Target, 5-carboxymethyl-2-hydroxymuconate Delta-isomerase from Streptomyces: MPHLVLEYSGNVRDSFDPTAVLAEVHTALTTAGGFRPQDFKSRAVRLDTYAVGDGSREQSFANLDVRTFAGKSPETKAALAEAALAVLTRAFAQTMSETSCDVSVQVTELDRASYARARSEHA

Starting nanobody, numbered sequentially along the chain: QVQLQESGGGLVQAGGSLRLSCAVSGITFSDYSMYWYRQAPGKQRELVAIIMSSGPAFYADSAKGRFTISRDNTKNTVYLQMDNLKPEDTAVYYCNAFNKRSHYWGQGTQVTVSS

Structure prediction before any mutation:
Amino acid sequence: MPHLVLEYSGNVRDSFDPTAVLAEVHTALTTAGGFRPQDFKSRAVRLDTYAVGDGSREQSFANLDVRTFAGKSPETKAALAEAALAVLTRAFAQTMSETSCDVSVQVTELDRASYARARSEHA
Amino acid sequence: QVQLQESGGGLVQAGGSLRLSCAVSGITFSDYSMYWYRQAPGKQRELVAIIMSSGPAFYADSAKGRFTISRDNTKNTVYLQMDNLKPEDTAVYYCNAFNKRSHYWGQGTQVTVSS
């Protein structure tokens, strides 16, 4: 743990390497939250089907969900959200300049009692 | 006109100390979280430290225990105190201001740590 989900509308203008964006997010979250880099499981999904607002003008969005265990202080959660948002606002800068774009980060806390994990090691 | 100007870099022997400053004008400084990044030749830019507009500070693993970020809102200045410097710390150091919407960058200051 943690799991990261970056989802964005297919009409974004930027041309970026999603893996590079996720790596920069990992660094920001490690700094703010003290995660171990090897524990991240992250994905980025460009959405073909989406609806934004009332549809009266071209709109776009990107959202990052940072899924982590409960127990972090409010200050740490705010730092996680802002540090990741700093990465995303750079990554989506062209979209933000050319469209009405909403970029957001949320920290979703999980109860440890409802989390199960198995892993393998293979040479 | 927004300006961020780093200073305090230079040449120092391993084990020594430097204090970087970044003077900021053209924004309401207290609204911005401040970041220090560094970039060594041939390497990607690396986050070093954050100080939130609300006050809390955070450090990359490479900086913990050796570097201290601080800010003085009356002087519109962010600082990076770097102690026990190592040759690996050799890089151009950049300050960045972020208010959850806009980014502003300084031009960078060179830090060189000799063995």

All structures and binding effects described here are computed, not measured.

## Mutant 1

Q: In the starting nanobody, M52 in CDR2 rests against target A79 and E82, P56 grazes target E75, and T28 in CDR1 has no lasting contact. What do T28I, M52F and P56L do together?

A: Predicted binding is greatly reduced, so the starting design remains the current lead. No reliable complex emerges. A rigid ring may fit poorly where flexible methionine lay, though no mutation is tested alone.

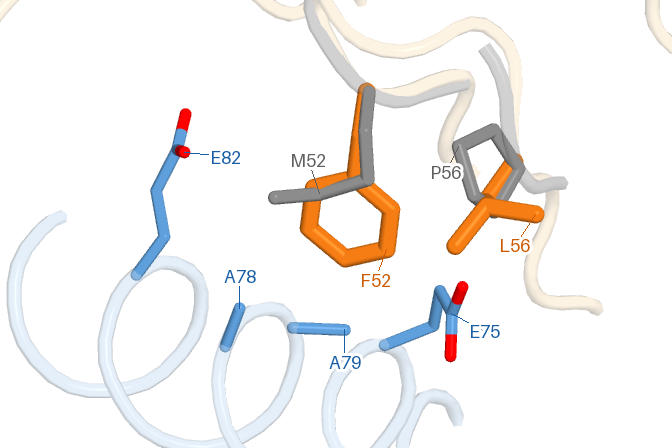
M52F and P56L overlaid on the earlier pose, with old side chains gray, new ones orange, and target E75, A79 and E82 blue. Only one of the repeated predictions is pictured each time, with dashes for its possible hydrogen bonds; the text counts only contacts that most of the models share.

## Mutant 2

Q: Binder F58 lies against target T31, A32 and A79. In CDR3, F98 covers target E82, L85, A86 and T89, while K100 meets target E82 and L85. How do F58Q, F98L and K100V fare?

A: They come out far behind in the prediction, with the binder's placement uncertain. Removing both rings probably takes too much nonpolar surface away from the target's helices.

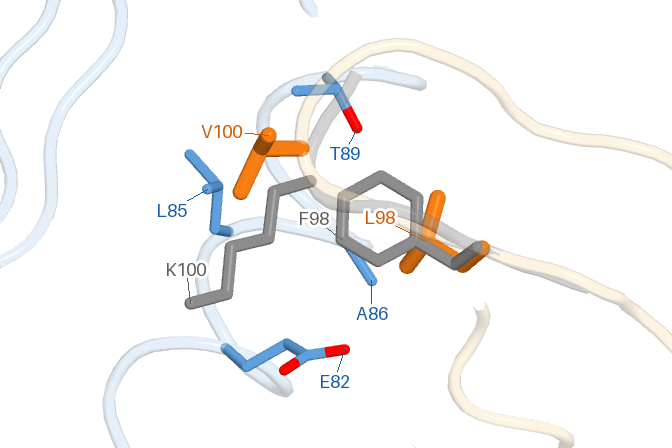
F98L and K100V on the earlier pose, beside target E82, L85, A86 and T89.

## Mutant 3

Q: H103 in CDR3 hydrogen-bonds to target T89 and the A86 backbone, and leans on target A86 and R90. What if H103Q accompanies M52F, next to target A79 and E82?

A: The mutant is predicted to bind far more weakly and finds no convincing orientation. Either the bulkier ring or the loss of histidine's contacts could be responsible.

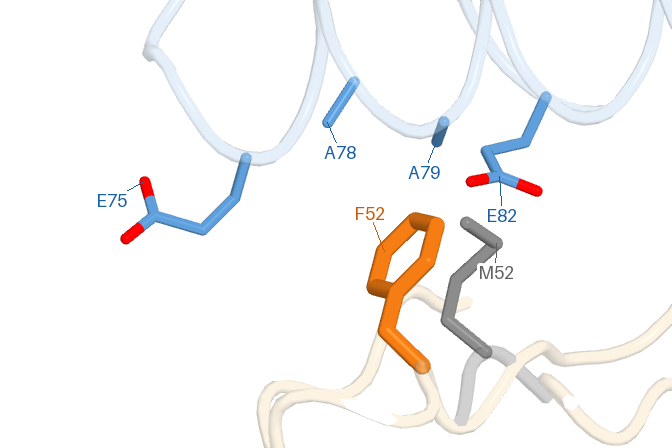
M52F near target A78, A79 and E82.

## Mutant 4

Q: In CDR1, S33 hydrogen-bonds to target E82 and Y35 sits on target A86, which binder F98 also covers. What follows from S33H, Y35N and F98V?

A: Predicted binding is sharply reduced, leaving no dependable structure. Asparagine and valine may be too small to replace the aromatic cover over target A86.

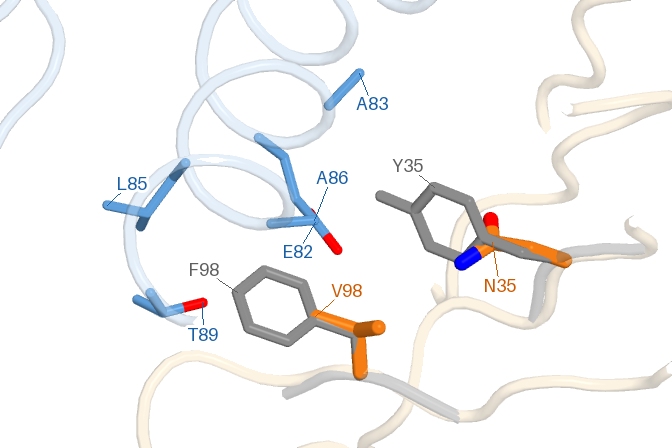
F98V and Y35N on the earlier pose, around target E82, A86 and T89.

## Mutant 5

Q: Binder Y59 brushes target T31, while binder S33 and F98 engage the helix bearing target E82. What is the effect of S33H, Y59T and F98N?

A: This combination falls far behind in the prediction and cannot be placed reliably. Small, polar asparagine is plausibly a poor partner for nonpolar target L85 and A86.

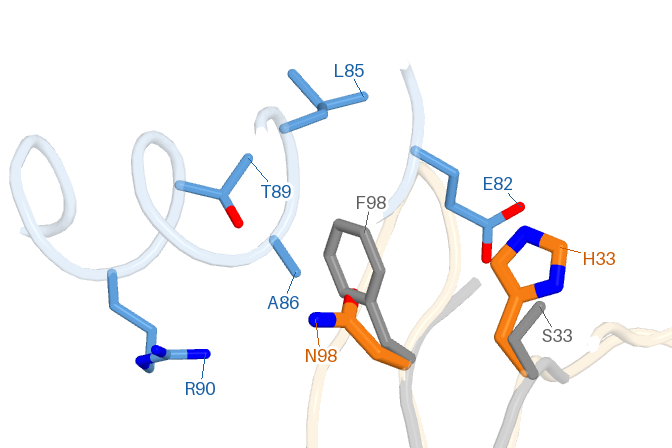
F98N and S33H on the earlier pose, with target E82, L85 and A86.

## Mutant 6

Q: In CDR2, P56 skims target E75, and F58 spans target T31, A32 and A79. What happens with P56L and F58G?

A: Predicted binding is reduced. Binder L56 only grazes target E75 and A79, and G58 keeps just a faint contact with target T31. Binder L47 picks up target T27, but K100 no longer leans on target E82. The new contacts apparently fail to make up for the missing ring.

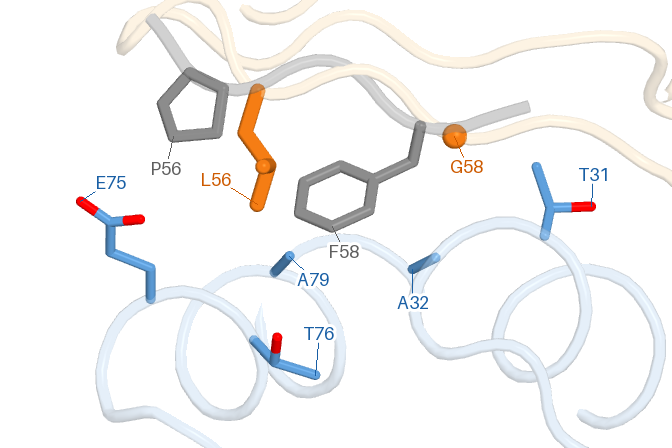
F58G and P56L near target T31, A32, E75 and A79.

## Mutant 7

Q: Binder I50 and F58 both press against target T31. How does the nanobody respond to I50V and F58N?

A: It is predicted to bind much more weakly, with no well-defined complex. Shrinking both side chains may loosen the packing around that threonine's methyl group.

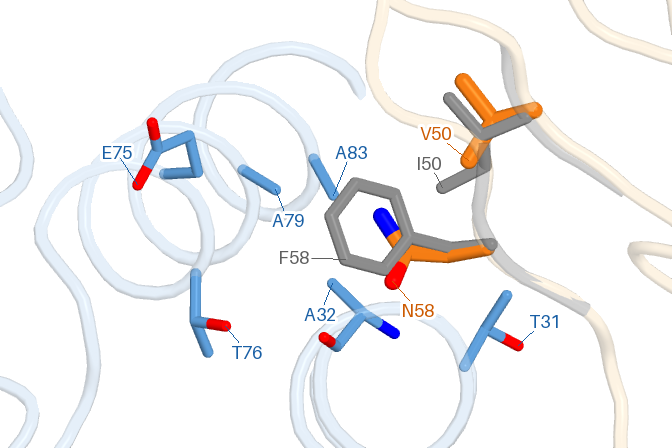
F58N and I50V on the earlier pose, facing target T31, A32 and A79.

## Mutant 8

Q: Binder M52 reaches target A79 and E82, whereas Y59 hardly meets target T31. What comes of M52V with Y59F?

A: Predicted binding is greatly reduced, and the geometry is unresolved. Short, branched valine may lack methionine's reach, although the lost tyrosine hydroxyl could also matter.

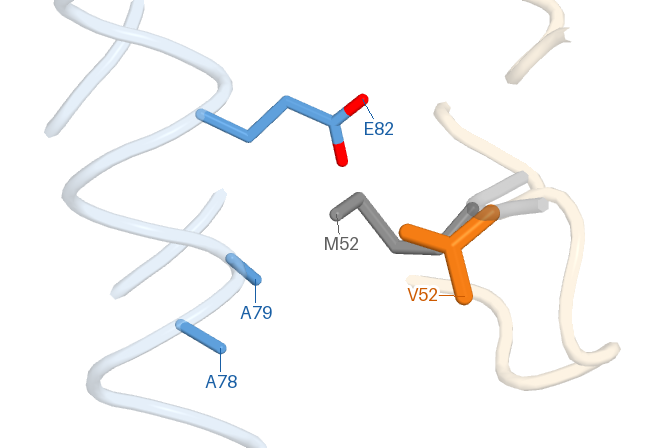
M52V beside target A78, A79 and E82.

## Mutant 9

Q: I50F and F58Y enlarge binder side chains that lie on target T31. Where does this mutant land?

A: It lands far behind in the prediction, without a trustworthy pose, and the starting design is still the current lead. The added ring and hydroxyl might crowd this patch.

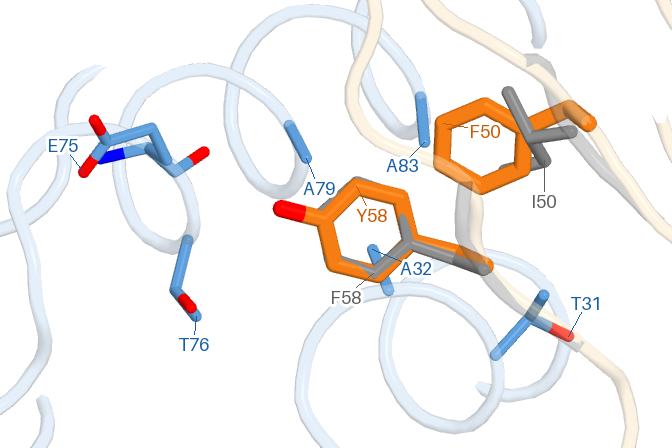
F58Y and I50F on the earlier pose, near target T31, A79 and A83.

## Mutant 10

Q: Binder F58 covers target T31, A32 and A79, S102 has no stable partner, and H103 engages target A86, T89 and R90. What do F58G, S102G and H103Q do?

A: Predicted binding is improved, and all three mutations pass into the current lead. The nanobody shifts: Q103 hydrogen-bonds to target R90, and G58 lightly touches target T27 and T31. In the framework, Y37 settles against target R90, Q44 hydrogen-bonds to the backbone of target S15, and the L47 backbone bonds to target E24. Binder S33 loses its bond to target E82, M52 its packing there, and L47 its packing against target T31.

The new framework contacts probably outweigh these losses. F58G and H103Q each appeared earlier in mutants that fell behind, so the gain may depend on their combination or on S102G.

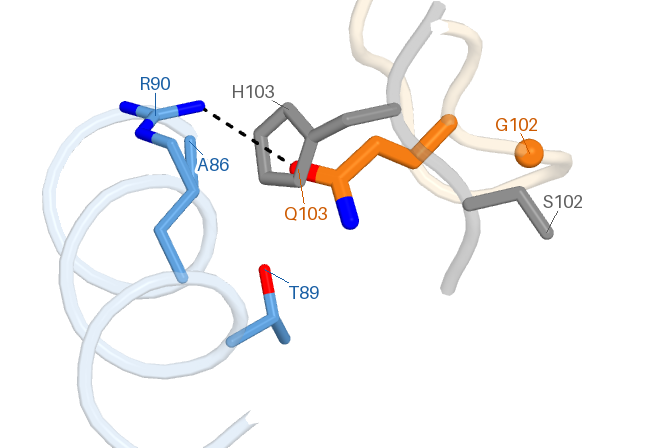
H103Q and S102G with target A86, T89 and R90.

## Mutant 11

Q: Binder Y35 now rests on target A86 and R90, N96 hydrogen-bonds to that arginine, and the K100 backbone bonds to target E82. What about Y35H, N96I and K100R?

A: The mutant is predicted to bind far more weakly. Binder H35 bonds to and leans on target R90 but leaves A86, while I96 scarcely reaches the arginine. Binder R100 keeps the backbone bond, and I50 loses its packing against target T27. The lost packing and asparagine bond are the likeliest costs.

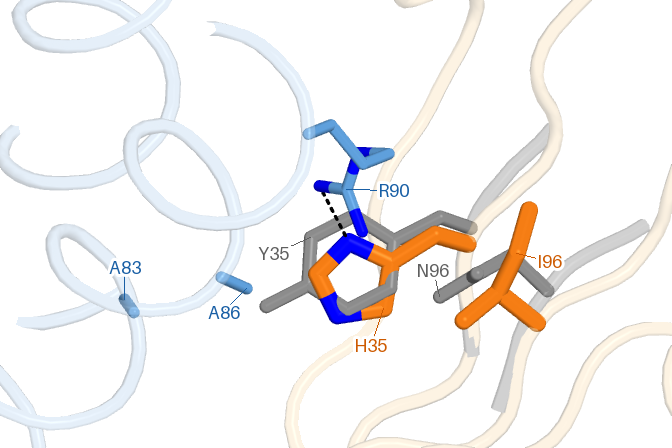
Y35H and N96I beside target A83, A86 and R90.

## Mutant 12

Q: Binder Y35 lies against target A86 and R90, and Q103 hydrogen-bonds to target R90. How do Y35F and Q103F fare?

A: The mutant is predicted to bind more tightly and becomes the current lead. Binder F35 retains the packing against target A86 only, and F103 has no persistent contact. A ring without a hydroxyl may suit the alanine's methyl group, but the contacts do not explain the gain, and neither mutation is isolated.

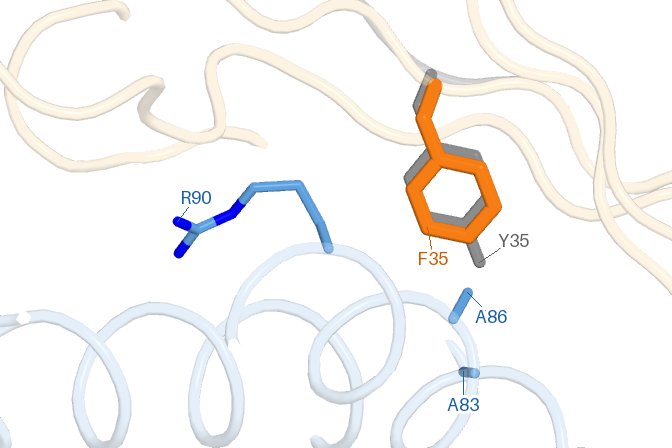
Y35F facing target A83, A86 and R90.

## Mutant 13

Q: Binder F35 sits on target A86, P56 now brushes target T31, and F98 still covers target E82, L85, A86 and T89. What results from F35Y, P56G and F98L?

A: Predicted binding is sharply reduced, and no credible arrangement appears. Tyrosine served at position 35 in earlier leads, which suggests that losing the F98 ring or proline's rigidity contributes.

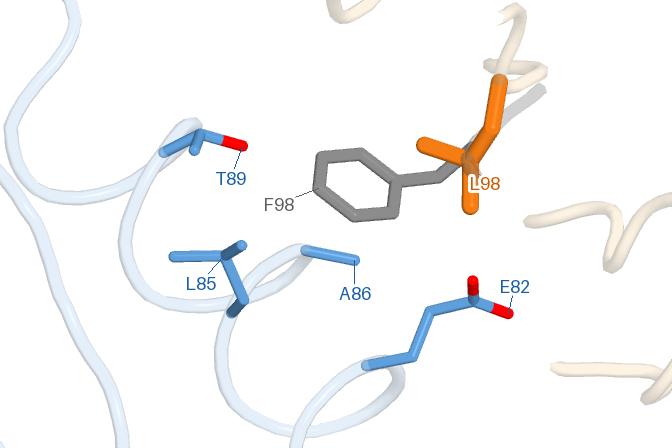
F98L on the earlier pose, against target E82, L85, A86 and T89.

## Mutant 14

Q: With binder F35 on target A86 and A57 just touching target T31, what do F35E and A57P bring?

A: They come out far behind in the prediction, with no settled pose. Burying a charge against alanine is probably costly, and proline could also distort CDR2.

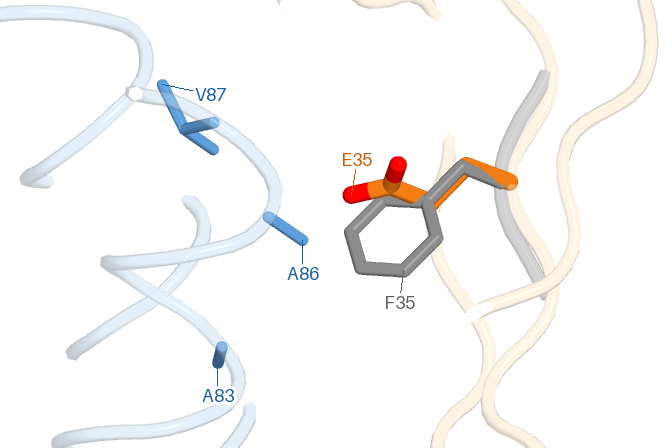
F35E on the earlier pose, by target A83, A86 and V87.

## Mutant 15

Q: Binder G58 grazes target T27 and T31, and Y59 skims target T27. What happens with G58Y and Y59V?

A: Much weaker binding is predicted, and the new contacts cannot be assigned. The shifted pose may no longer have room for a ring at position 58.

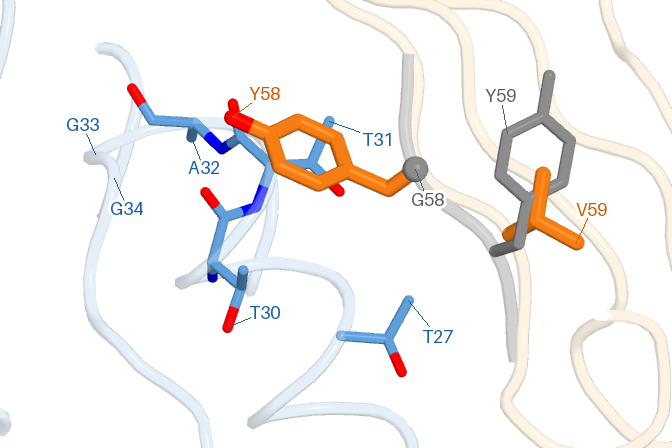
G58Y and Y59V on the earlier pose, near target T27, T30 and T31.

## Mutant 16

Q: Binder A57 and G58 lightly meet target T31, while the K100 backbone bonds to target E82. How do A57Y, G58Q and K100Y compare?

A: Predicted binding is greatly reduced, with no reliable placement. Larger CDR2 side chains may push the nanobody off the helix, though the CDR3 tyrosine could share the blame.

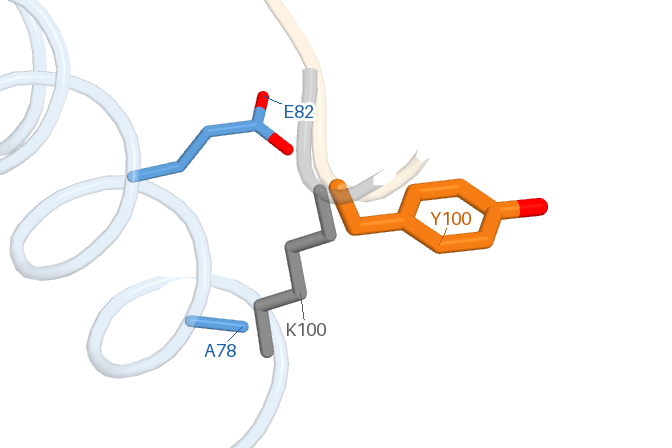
K100Y on the earlier pose, beside target A78 and E82.

## Mutant 17

Q: Binder P56, Y59 and N99 make only glancing contact with target T31, T27 and E82, respectively. What follows from P56L, Y59L and N99Q?

A: The mutant falls far behind in the prediction. The nanobody moves, with L56 against target E75, L59 brushing target T31 and Q99 lacking a steady partner. Binder S33 regains its bond to target E82, and L47 lies on target A28 and T31. However, the hydrogen bonds from binder Q44, R45 and L47 to target S15, R90 and E24 disappear, suggesting that these framework anchors matter more.

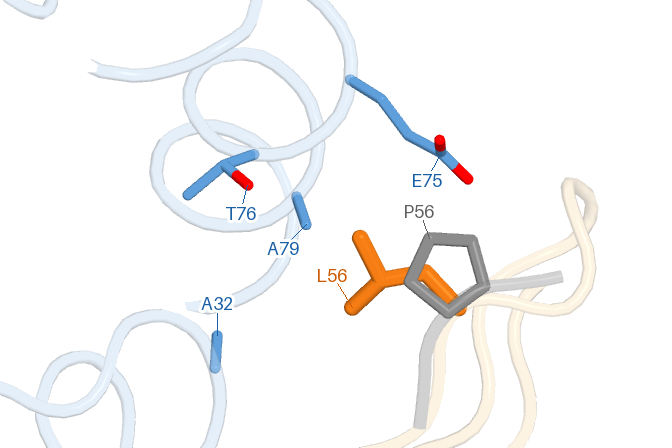
P56L near target E75, T76 and A79, with the old binder overlaid on the new pose.

## Mutant 18

Q: Binder I50 nestles against target T27, A28 and T31, with A57 and G58 at the edge of that patch. What do I50D, A57T and G58E do?

A: The nanobody is predicted to bind far more weakly and lacks a clear orientation. This uncharged patch probably offers the new carboxylates too little in return for shedding water.

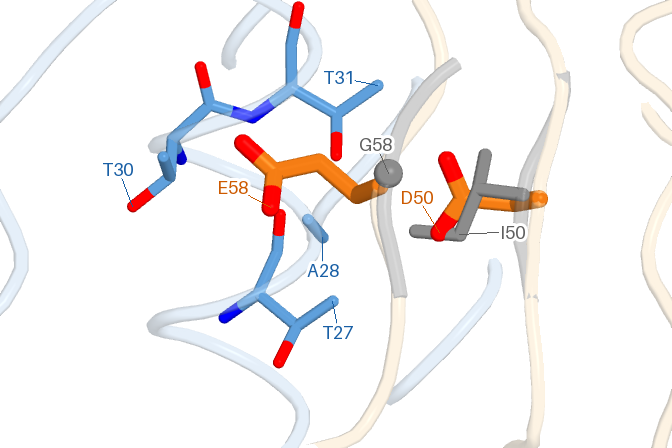
I50D and G58E on the earlier pose, with target T27, A28 and T31.

## Mutant 19

Q: Binder F98 stretches across target E82, L85, A86 and T89, and K100 bonds through its backbone to target E82. What is the effect of F98V and K100Y?

A: Predicted binding is greatly reduced. Binder V98 reaches only target A86, and Y100 loses the backbone bond, merely grazing target E82. Binder F103 comes to rest on target T89, which seems too little to restore the hold on this helix.

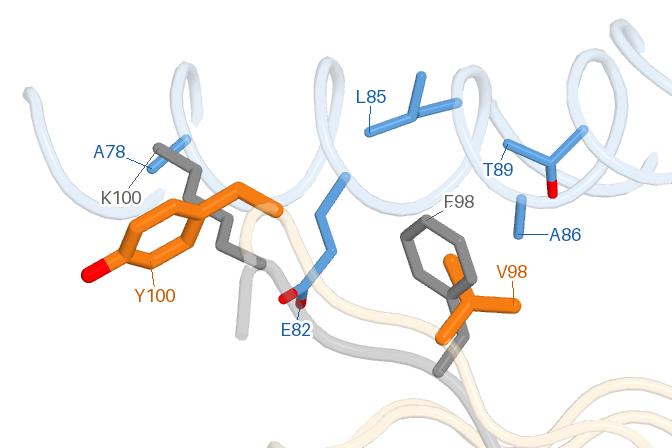
F98V and K100Y along target E82, L85, A86 and T89.

## The resulting design

The best design overall is mutant 12, which carries Y35F, F58G, S102G and H103F relative to the start. It comes out far ahead of the starting nanobody in the prediction, with a confidently modelled interface.

Final sequence: QVQLQESGGGLVQAGGSLRLSCAVSGITFSDYSMFWYRQAPGKQRELVAIIMSSGPAGYADSAKGRFTISRDNTKNTVYLQMDNLKPEDTAVYYCNAFNKRGFYWGQGTQVTVSS

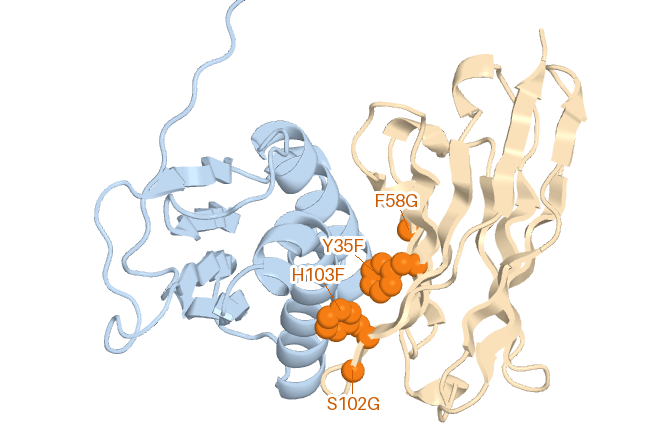
The whole final complex, with the target pale blue, the binder pale orange, and side chains that differ from the start as orange spheres.

## What this target wants from a binder

The predictions favor nonpolar side chains laid across the target's helices. Binder F98 covers target E82, L85, A86 and T89, and F35 adds another ring over target A86. Medium-sized hydrophobic residues suit the neighboring surface, with binder I50 on target T27, A28 and T31, and M52 on target T31, A32 and A83.

The favored pose also draws on the framework. Binder Y37, R45 and W105 gather around target R90, and Q44 bonds to the backbone of target S15 while resting on F16. The backbones of binder R45, L47 and K100 hydrogen-bond to target R90, E24 and E82, respectively. Glycine at binder position 58 appears to suit this pose, whereas contacts reveal no clear role for G102 or F103.

The predictions argue against shrinking binder F98, placing acids at positions 35 or 50, enlarging positions 56 to 58 in the final pose, or giving up the framework hydrogen bonds. Because every mutant combines mutations, these preferences for individual positions remain inferences.